Interviewer: The starting design is an 81-residue minibinder: SPPKRRGLKMAAKMKAKLAKGYPELGEEFEALAKKIARQGKPDEALLKEQAAFRRKLRERVEGFDSDMESDIQVIFPLLAQ

Its target is a TOBE domain protein from Kingella, possibly just one domain of it: MKSSARNQFAGTIRHIEEWPHLWRIEVECGMRTVYAHISSASAAALRPFVGQTAVVMVKAPSVIVVTDPLPFRLSAENQMTCTVRKVEKGAVNNVVALEDEYGHSLAAAITLHSSEYLDLHEGQEVLAMFNADQTTLAVL

Here is the predicted structure of the unmutated complex.
């Protein structure tokens, strides 16, 4: 699937929790679980099921990069300790290529100002996170 | 399985793309893809092997970008289905 979402986590649905107006989907992607939220209307249309192959899509601008999280506790359902692999310089935004401890790739798009403020560089350990409500679920 | 058949089609396209300028990497990609398809759900060692191969591509392939990396990151899990 070709998509403008640079982050695609392919895996298997392992758990579905039904809440009022919202379904919480857990997708096992290698060694990591990725969390997605879909509306009840979308759930009725997609009819997702445990054991189904799925892809969780997240746009690069929706990924938050944090350099010193402690002592804060953060509410994002998807949190990944990552190493910065590359900072790709752009005219308006930088794209930060990240790799988590299990080798999964992640891209964050941040402003030039934020990149300088965070002082991001290759080899740096950061926290990358994104909310389940910032995801889109595709099923196969 | 339908997801695995899709993964195999995507893998063939990626091998062809790599082979145009990097035939050894194309062969290495195919060998890894076959290993994943045979093993199914990857253990930690196989996940590390996949990550190491992606890092090799980033280092050696001129014009390697996040779109190519994303494609490979989707291909490998589909092959394991």
């Amino acid at each position: 699937m070709k998509s403008s979402a640079r982050n695609q986590f392919a895996g298997t649905i392992r758990h579905i929790e039904e809440w009022p107006h919202l379904w919480r989907i857990e997708v096992e992607c290698g060694m990591r679980t990725v969390y997605a939220h879909i509306s009840s209307a979308s759930a009725a249309a997609l009819r997702p099921f445990v054991g189904q192959t799925a892809v969780v899509m997240v746009k690069a601008p929706s990924v938050i990069v944090v350099t010193d999280p402690l002592p804060f506790r953060l509410s994002a359902e998807n949190q990944m300790t990552c190493t910065v692999r590359k900072v790709e310089k752009g005219a308006v935004n930088n794209v930060v290529a990240l790799e988590d401890e299990y080798g999964h790739s992640l891209a964050a798009a941040i402003t030039l100002h934020s990149s300088e403020y965070l002082d991001l560089h290759e080899g740096q350990e950061v926290l990358a996170m994104f909310n389940a409500d910032q995801t889109t679920l595709a099923v196969l | 399985s339908p997801p695995k058949r899709r993964g195999l089609k995507m893998a063939a396209k990626m091998k062809a793309k790599l082979a145009k300028g990097y035939p050894e990497l194309g062969e290495e990609f195919e060998a890894l893809a076959k290993k994943i398809a045979r093993q199914g759900k990857p253990d930690e060692a196989l996940l590390k092997e996949q990550a190491a191969f992606r890092r090799k591509l980033r280092e050696r392939v001129e014009g390697f970008d996040s779109d190519m990396e994303s494609d490979i990151q989707v291909i490998f899990p589909l092959l394991a289905q």

How does the binder sit?

Designer: Mainly on its third and fourth helices. In helix 3, L47 rests against the target's G30 and M31, and R55 forms a salt bridge with the target's E99. Helix 4 lies across the target's strands, reaching Q8, A10 and S105 there. These structures and all the binding changes we discuss are computed predictions, not measurements.

Interviewer: What does Q73M do in the first trial?

Designer: Binder Q73, in helix 4, hydrogen-bonds to the backbone of target S105. With methionine the modelled interface improves, and this becomes the working design. M73 lies against target H104 and the pose shifts, bringing binder R58 to the target's E99 and G103, and binder E44 to its M31. The gain may owe as much to that resettling as to methionine's own contact.

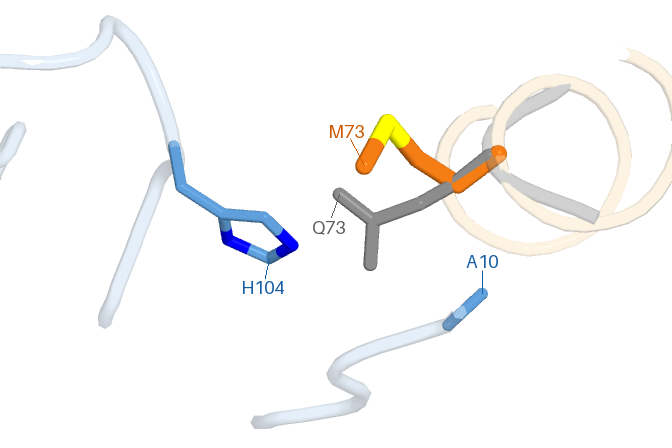
Q73M near target A10 and H104, with the old binder laid onto the new pose, the old side chain gray, the new one orange and target residues blue. Throughout, dashed lines are the polar contacts of just the one model drawn; the text follows the consensus of the predictions, so the two can differ.

Interviewer: What about K41G?

Designer: K41 sits in a binder loop, near the similarly charged target R14. Predicted binding is essentially unchanged, so lysine stays. Glycine makes no lasting contact, and any repulsion it relieves is probably minor.

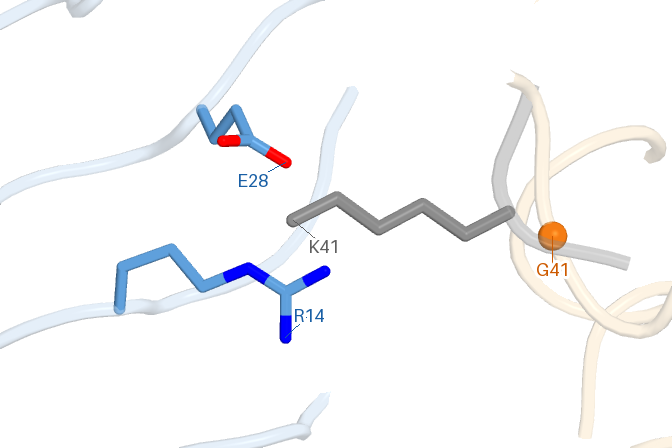
K41G with target R14 and E28.

Interviewer: And A51V/R54P, in helix 3?

Designer: Both original residues graze the target around Y102 and G103. Computed binding goes down sharply, and the pair is dropped. No reliable pose emerges, so the new contacts are unknown. Proline may disrupt the helix, but its effect can't be separated from valine's.

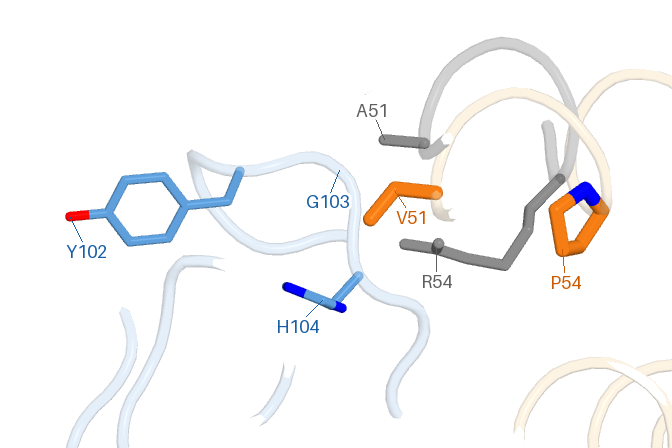
A51V/R54P with target Y102, G103 and H104.

Interviewer: How does D67N/S70V fare in helix 4?

Designer: Binder D67 touches target K2 and hydrogen-bonds to the target's S3 backbone and Q8, while binder S70 also bonds to Q8. Predicted binding is stronger, and both mutations join the working design. N67 keeps aspartate's contacts, V70 nestles against target Q8 and V55, and binder S66 gains hydrogen bonds to the target's Q8 and A5 backbone. Removing a charge or adding nonpolar contact could each help.

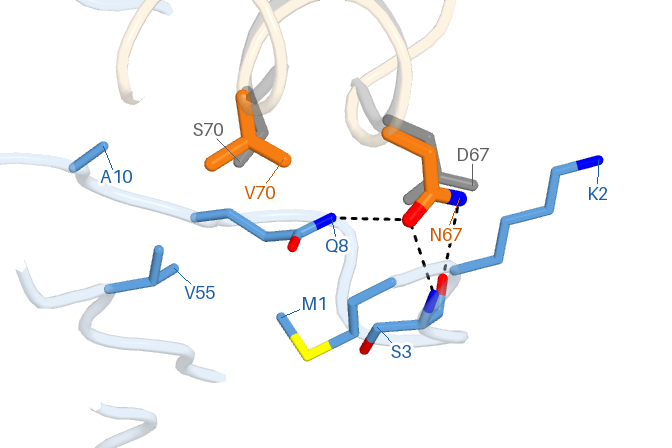
D67N/S70V with target K2, S3, Q8 and V55.

Interviewer: What happens with V70A?

Designer: Binder V70 touches target Q8 and V55. The modelled interface holds about level, and valine stays. Alanine keeps Q8 but no longer reaches V55, suggesting that contact is dispensable.

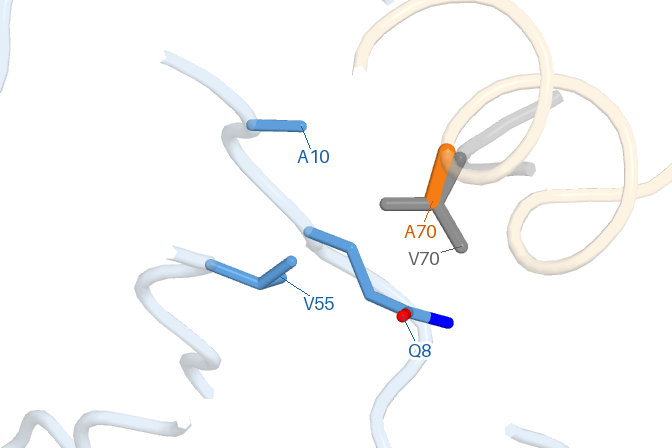
V70A with target Q8, A10 and V55.

Interviewer: And V70S/D71H?

Designer: Beside the binder's V70, with its target Q8 and V55 contacts, D71 just brushes target M1. Predicted binding is much weaker, so neither is kept. Serine hydrogen-bonds to Q8 and histidine to the M1 backbone, but binder S66 loses its Q8 bond and binder M73 leaves target A10. Since alanine is tolerated, small size seems an unlikely cause. Serine's polarity or the histidine may be responsible.

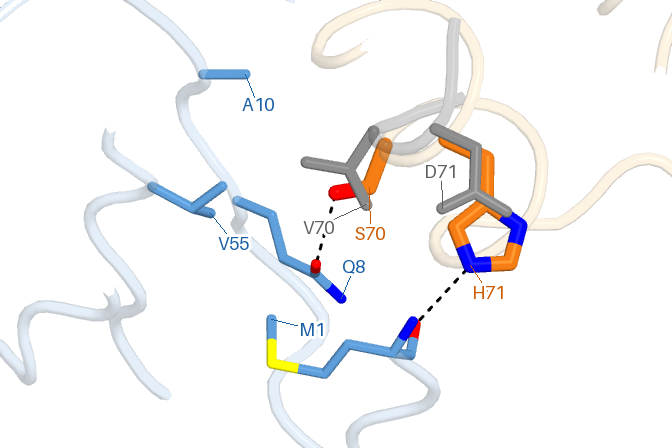
V70S/D71H with target M1, Q8, A10 and V55.

Interviewer: What does P77I do?

Designer: Binder P77, farther along helix 4, touches target G11. The modelled interface improves greatly, and I77 enters the working design. It spreads over A10, G11 and T53 on the target's strands. Alanine and glycine leave room that a branched hydrophobic side chain plausibly fills, and replacing proline may also steady the helix.

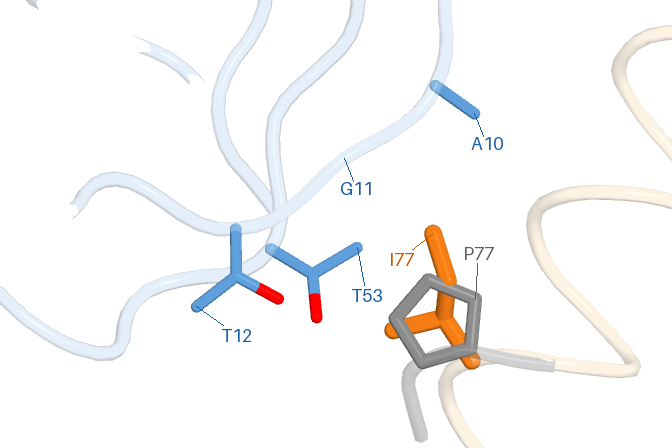
P77I with target A10, G11, T12 and T53.

Interviewer: How about K48V, in helix 3?

Designer: Binder K48 leans on target M31. Computed binding hardly moves, and lysine remains. Valine only skims M31, so close contact from this position appears to matter little.

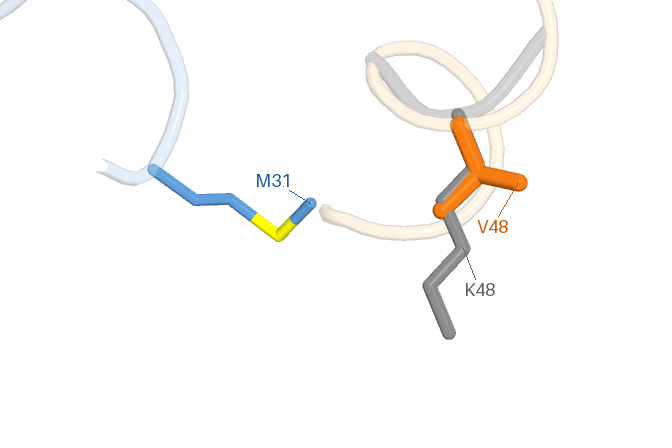
K48V with target M31.

Interviewer: And its neighbour, with L47Y?

Designer: Binder L47 meets the target loop at G30 and M31. Predicted binding is about the same, so leucine stays. Tyrosine covers the same residues, and its ring apparently adds nothing useful.

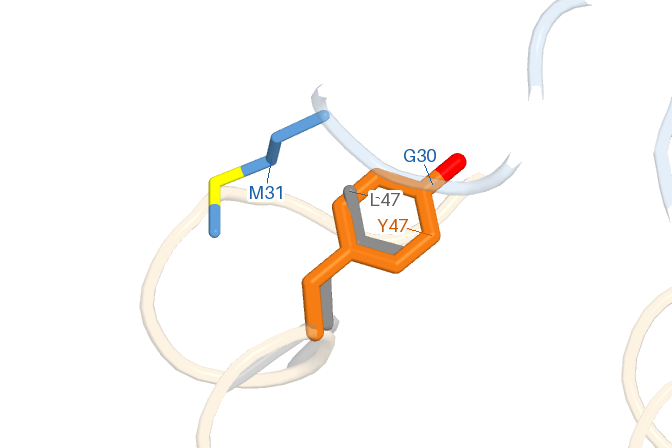
L47Y with target G30 and M31.

Interviewer: What comes of R58Y?

Designer: From helix 3, binder R58 forms a salt bridge with target E99, hydrogen-bonds to the target's G103 backbone and touches its S105. The modelled interface deteriorates, and arginine is retained. Tyrosine keeps only the S105 contact, while binder E69 loses its hydrogen bond to that serine. A neutral ring probably can't replace arginine's charge and flexible reach.

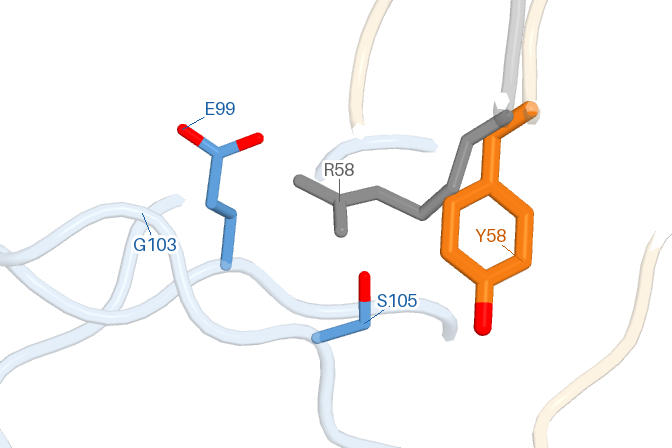
R58Y with target E99, G103 and S105.

Interviewer: And K48F/R58D?

Designer: Binder K48 touches target M31, and R58 engages target E99, G103 and S105. Computed binding goes down, so the pair is set aside. Phenylalanine reaches target M31 and Y102, but aspartate finds no stable partner. Losing arginine's contacts is the likelier cause, given R58Y, though this trial doesn't isolate it.

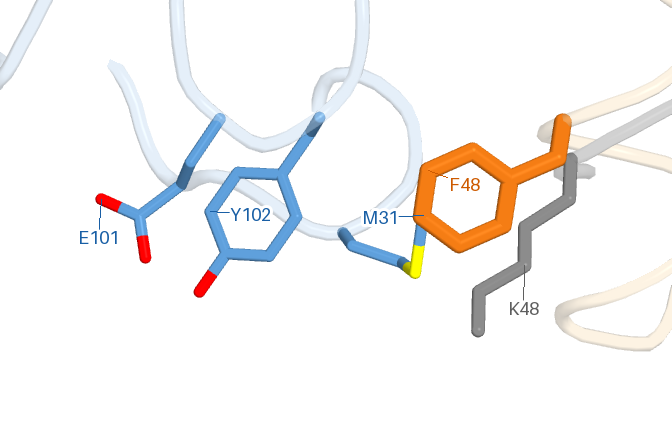
K48F with target M31, E101 and Y102.

Interviewer: What about N67Q?

Designer: Binder N67 touches target K2 and hydrogen-bonds to the target's S3 backbone and Q8. Predicted binding is far weaker, and asparagine stays. Glutamine keeps K2 and S3 but loses Q8. Binder S66 also loses its bonds to target A5 and Q8, bonding to the target's R6 backbone instead. One extra methylene seems enough to misalign this polar network.

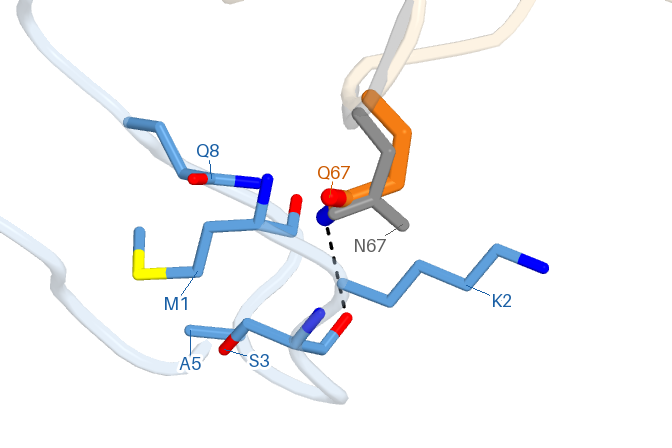
N67Q with target K2, S3, A5 and Q8.

Interviewer: How does L47H/E69T fare?

Designer: Binder L47 rests on target G30 and M31, while E69, in helix 4, hydrogen-bonds to target S105. The modelled interface deteriorates badly, and neither is adopted. Histidine preserves the loop contacts, but threonine has no steady partner, and binder R58 comes away from target G103 and S105. Glutamate may help organize that patch, although histidine could share the blame.

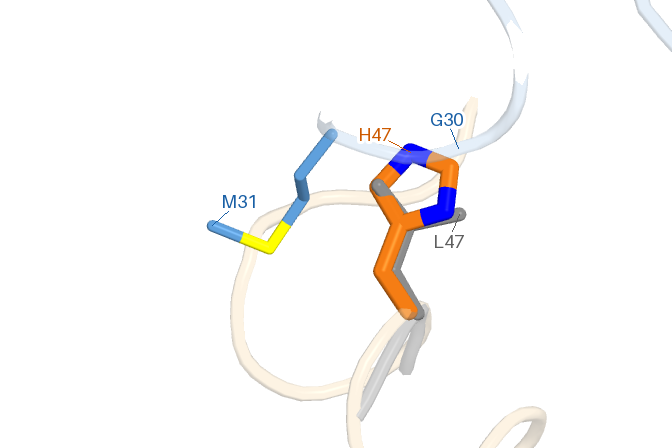
L47H with target G30 and M31.

Interviewer: What does V70A do now that I77 is present?

Designer: Binder V70 still touches target Q8 and V55. Computed binding again stays level, and valine is kept. Alanine contacts only Q8, so a small nonpolar side chain seems sufficient here too.

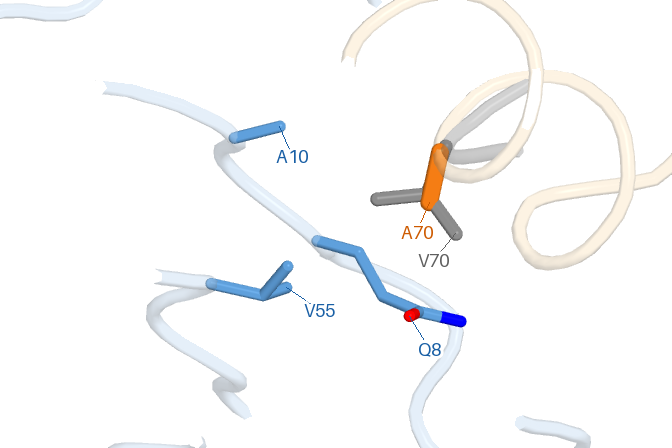
V70A with target Q8, A10 and V55.

Interviewer: And V70I?

Designer: It replaces that same valine against target Q8 and V55. Predicted binding is weaker, so V70 remains. Isoleucine keeps those contacts and adds target F9 and A10, which doesn't itself explain the loss. Perhaps the larger side chain crowds the site.

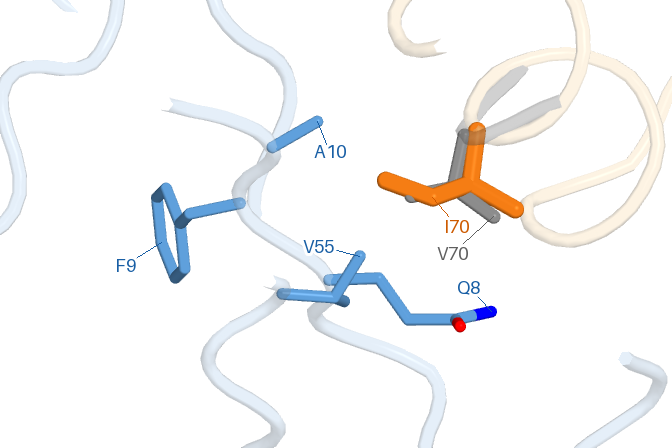
V70I with target Q8, F9, A10 and V55.

Interviewer: What happens with K48R?

Designer: Binder K48 lies against target M31. The modelled interface is much the same, and lysine stays. Arginine makes the same contact, consistent with a tolerant position.

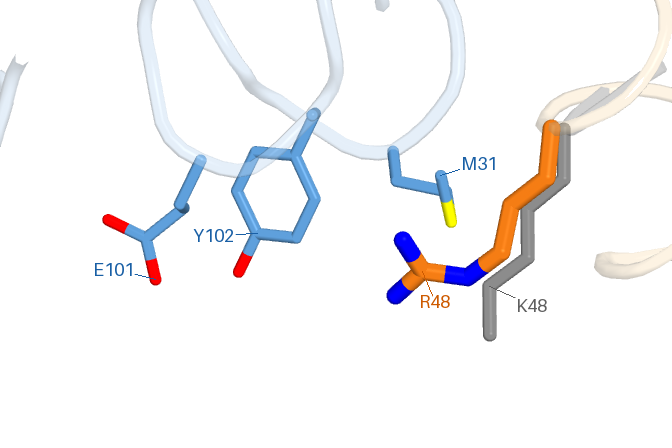
K48R with target M31, E101 and Y102.

Interviewer: How about I77M?

Designer: Binder I77 covers target A10, G11 and T53. Computed binding goes down, so isoleucine is retained. Methionine touches the same residues, leaving the drop unexplained by contacts. A stiffer, branched shape may simply fit better.

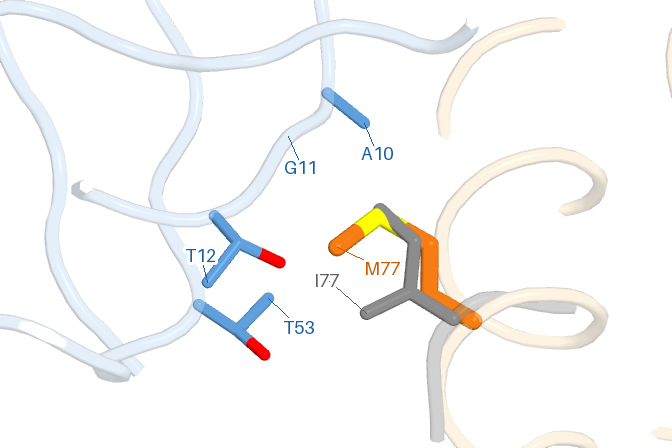
I77M with target A10, G11, T12 and T53.

Interviewer: And N67G/D71E?

Designer: Binder N67 engages target K2, S3 and Q8, while D71 grazes target M1. Predicted binding is weaker, and the working design stands. Glycine makes only glancing contacts, glutamate makes no lasting ones, and binder S66 loses its hold on target A5, R6 and Q8. The resemblance to N67Q points toward position 67, though D71E may contribute.

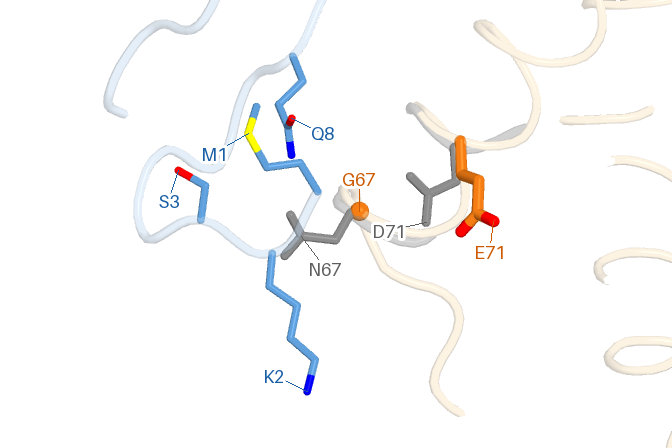
N67G/D71E with target M1, K2, S3 and Q8.

Interviewer: Which design comes out best overall?

Designer: The one carrying D67N/S70V/Q73M/P77I, with a confidently modelled interface and far stronger predicted binding than the start: SPPKRRGLKMAAKMKAKLAKGYPELGEEFEALAKKIARQGKPDEALLKEQAAFRRKLRERVEGFDSNMEVDIMVIFILLAQ

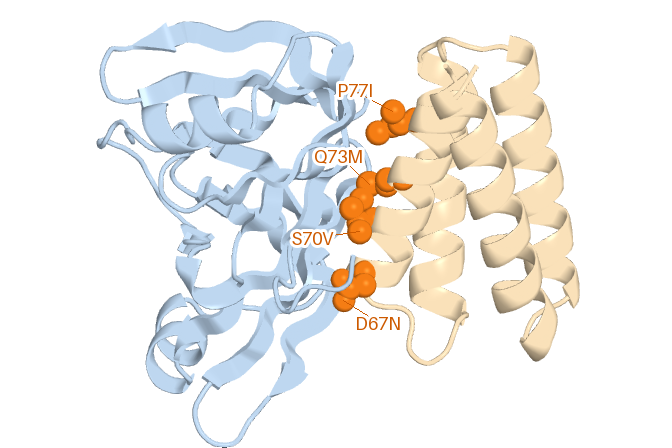
The whole final complex, with the target pale blue, the binder pale orange and side chains that differ from the start as orange spheres.

Interviewer: So what does this target want from a binder?

Designer: On its strands, the predictions favor nonpolar side chains of suitable shape. Binder position 77 prefers isoleucine to proline or methionine over target A10, G11 and T53. Position 70, against target Q8, takes valine or alanine. Methionine is favored over glutamine at 73, perhaps indirectly, as it isn't among the final design's main contacts.

They also favor two polar patches. Binder N67 and S66 hydrogen-bond to the target's Q8 and N-terminal backbone. Binder R58 supplies a long, positive side chain for target E99 and G103, alongside the binder's R55 salt bridge and its E69 bond to target S105.

Binder positions 41, 47 and 48 tolerate the single mutations tried, without predicted gain. The predictions argue against isoleucine at 70, lengthening N67 or replacing R58. Less certainly, because these come only in pairs, they disfavor serine at 70, glycine at 67, threonine at 69 and proline within helix 3.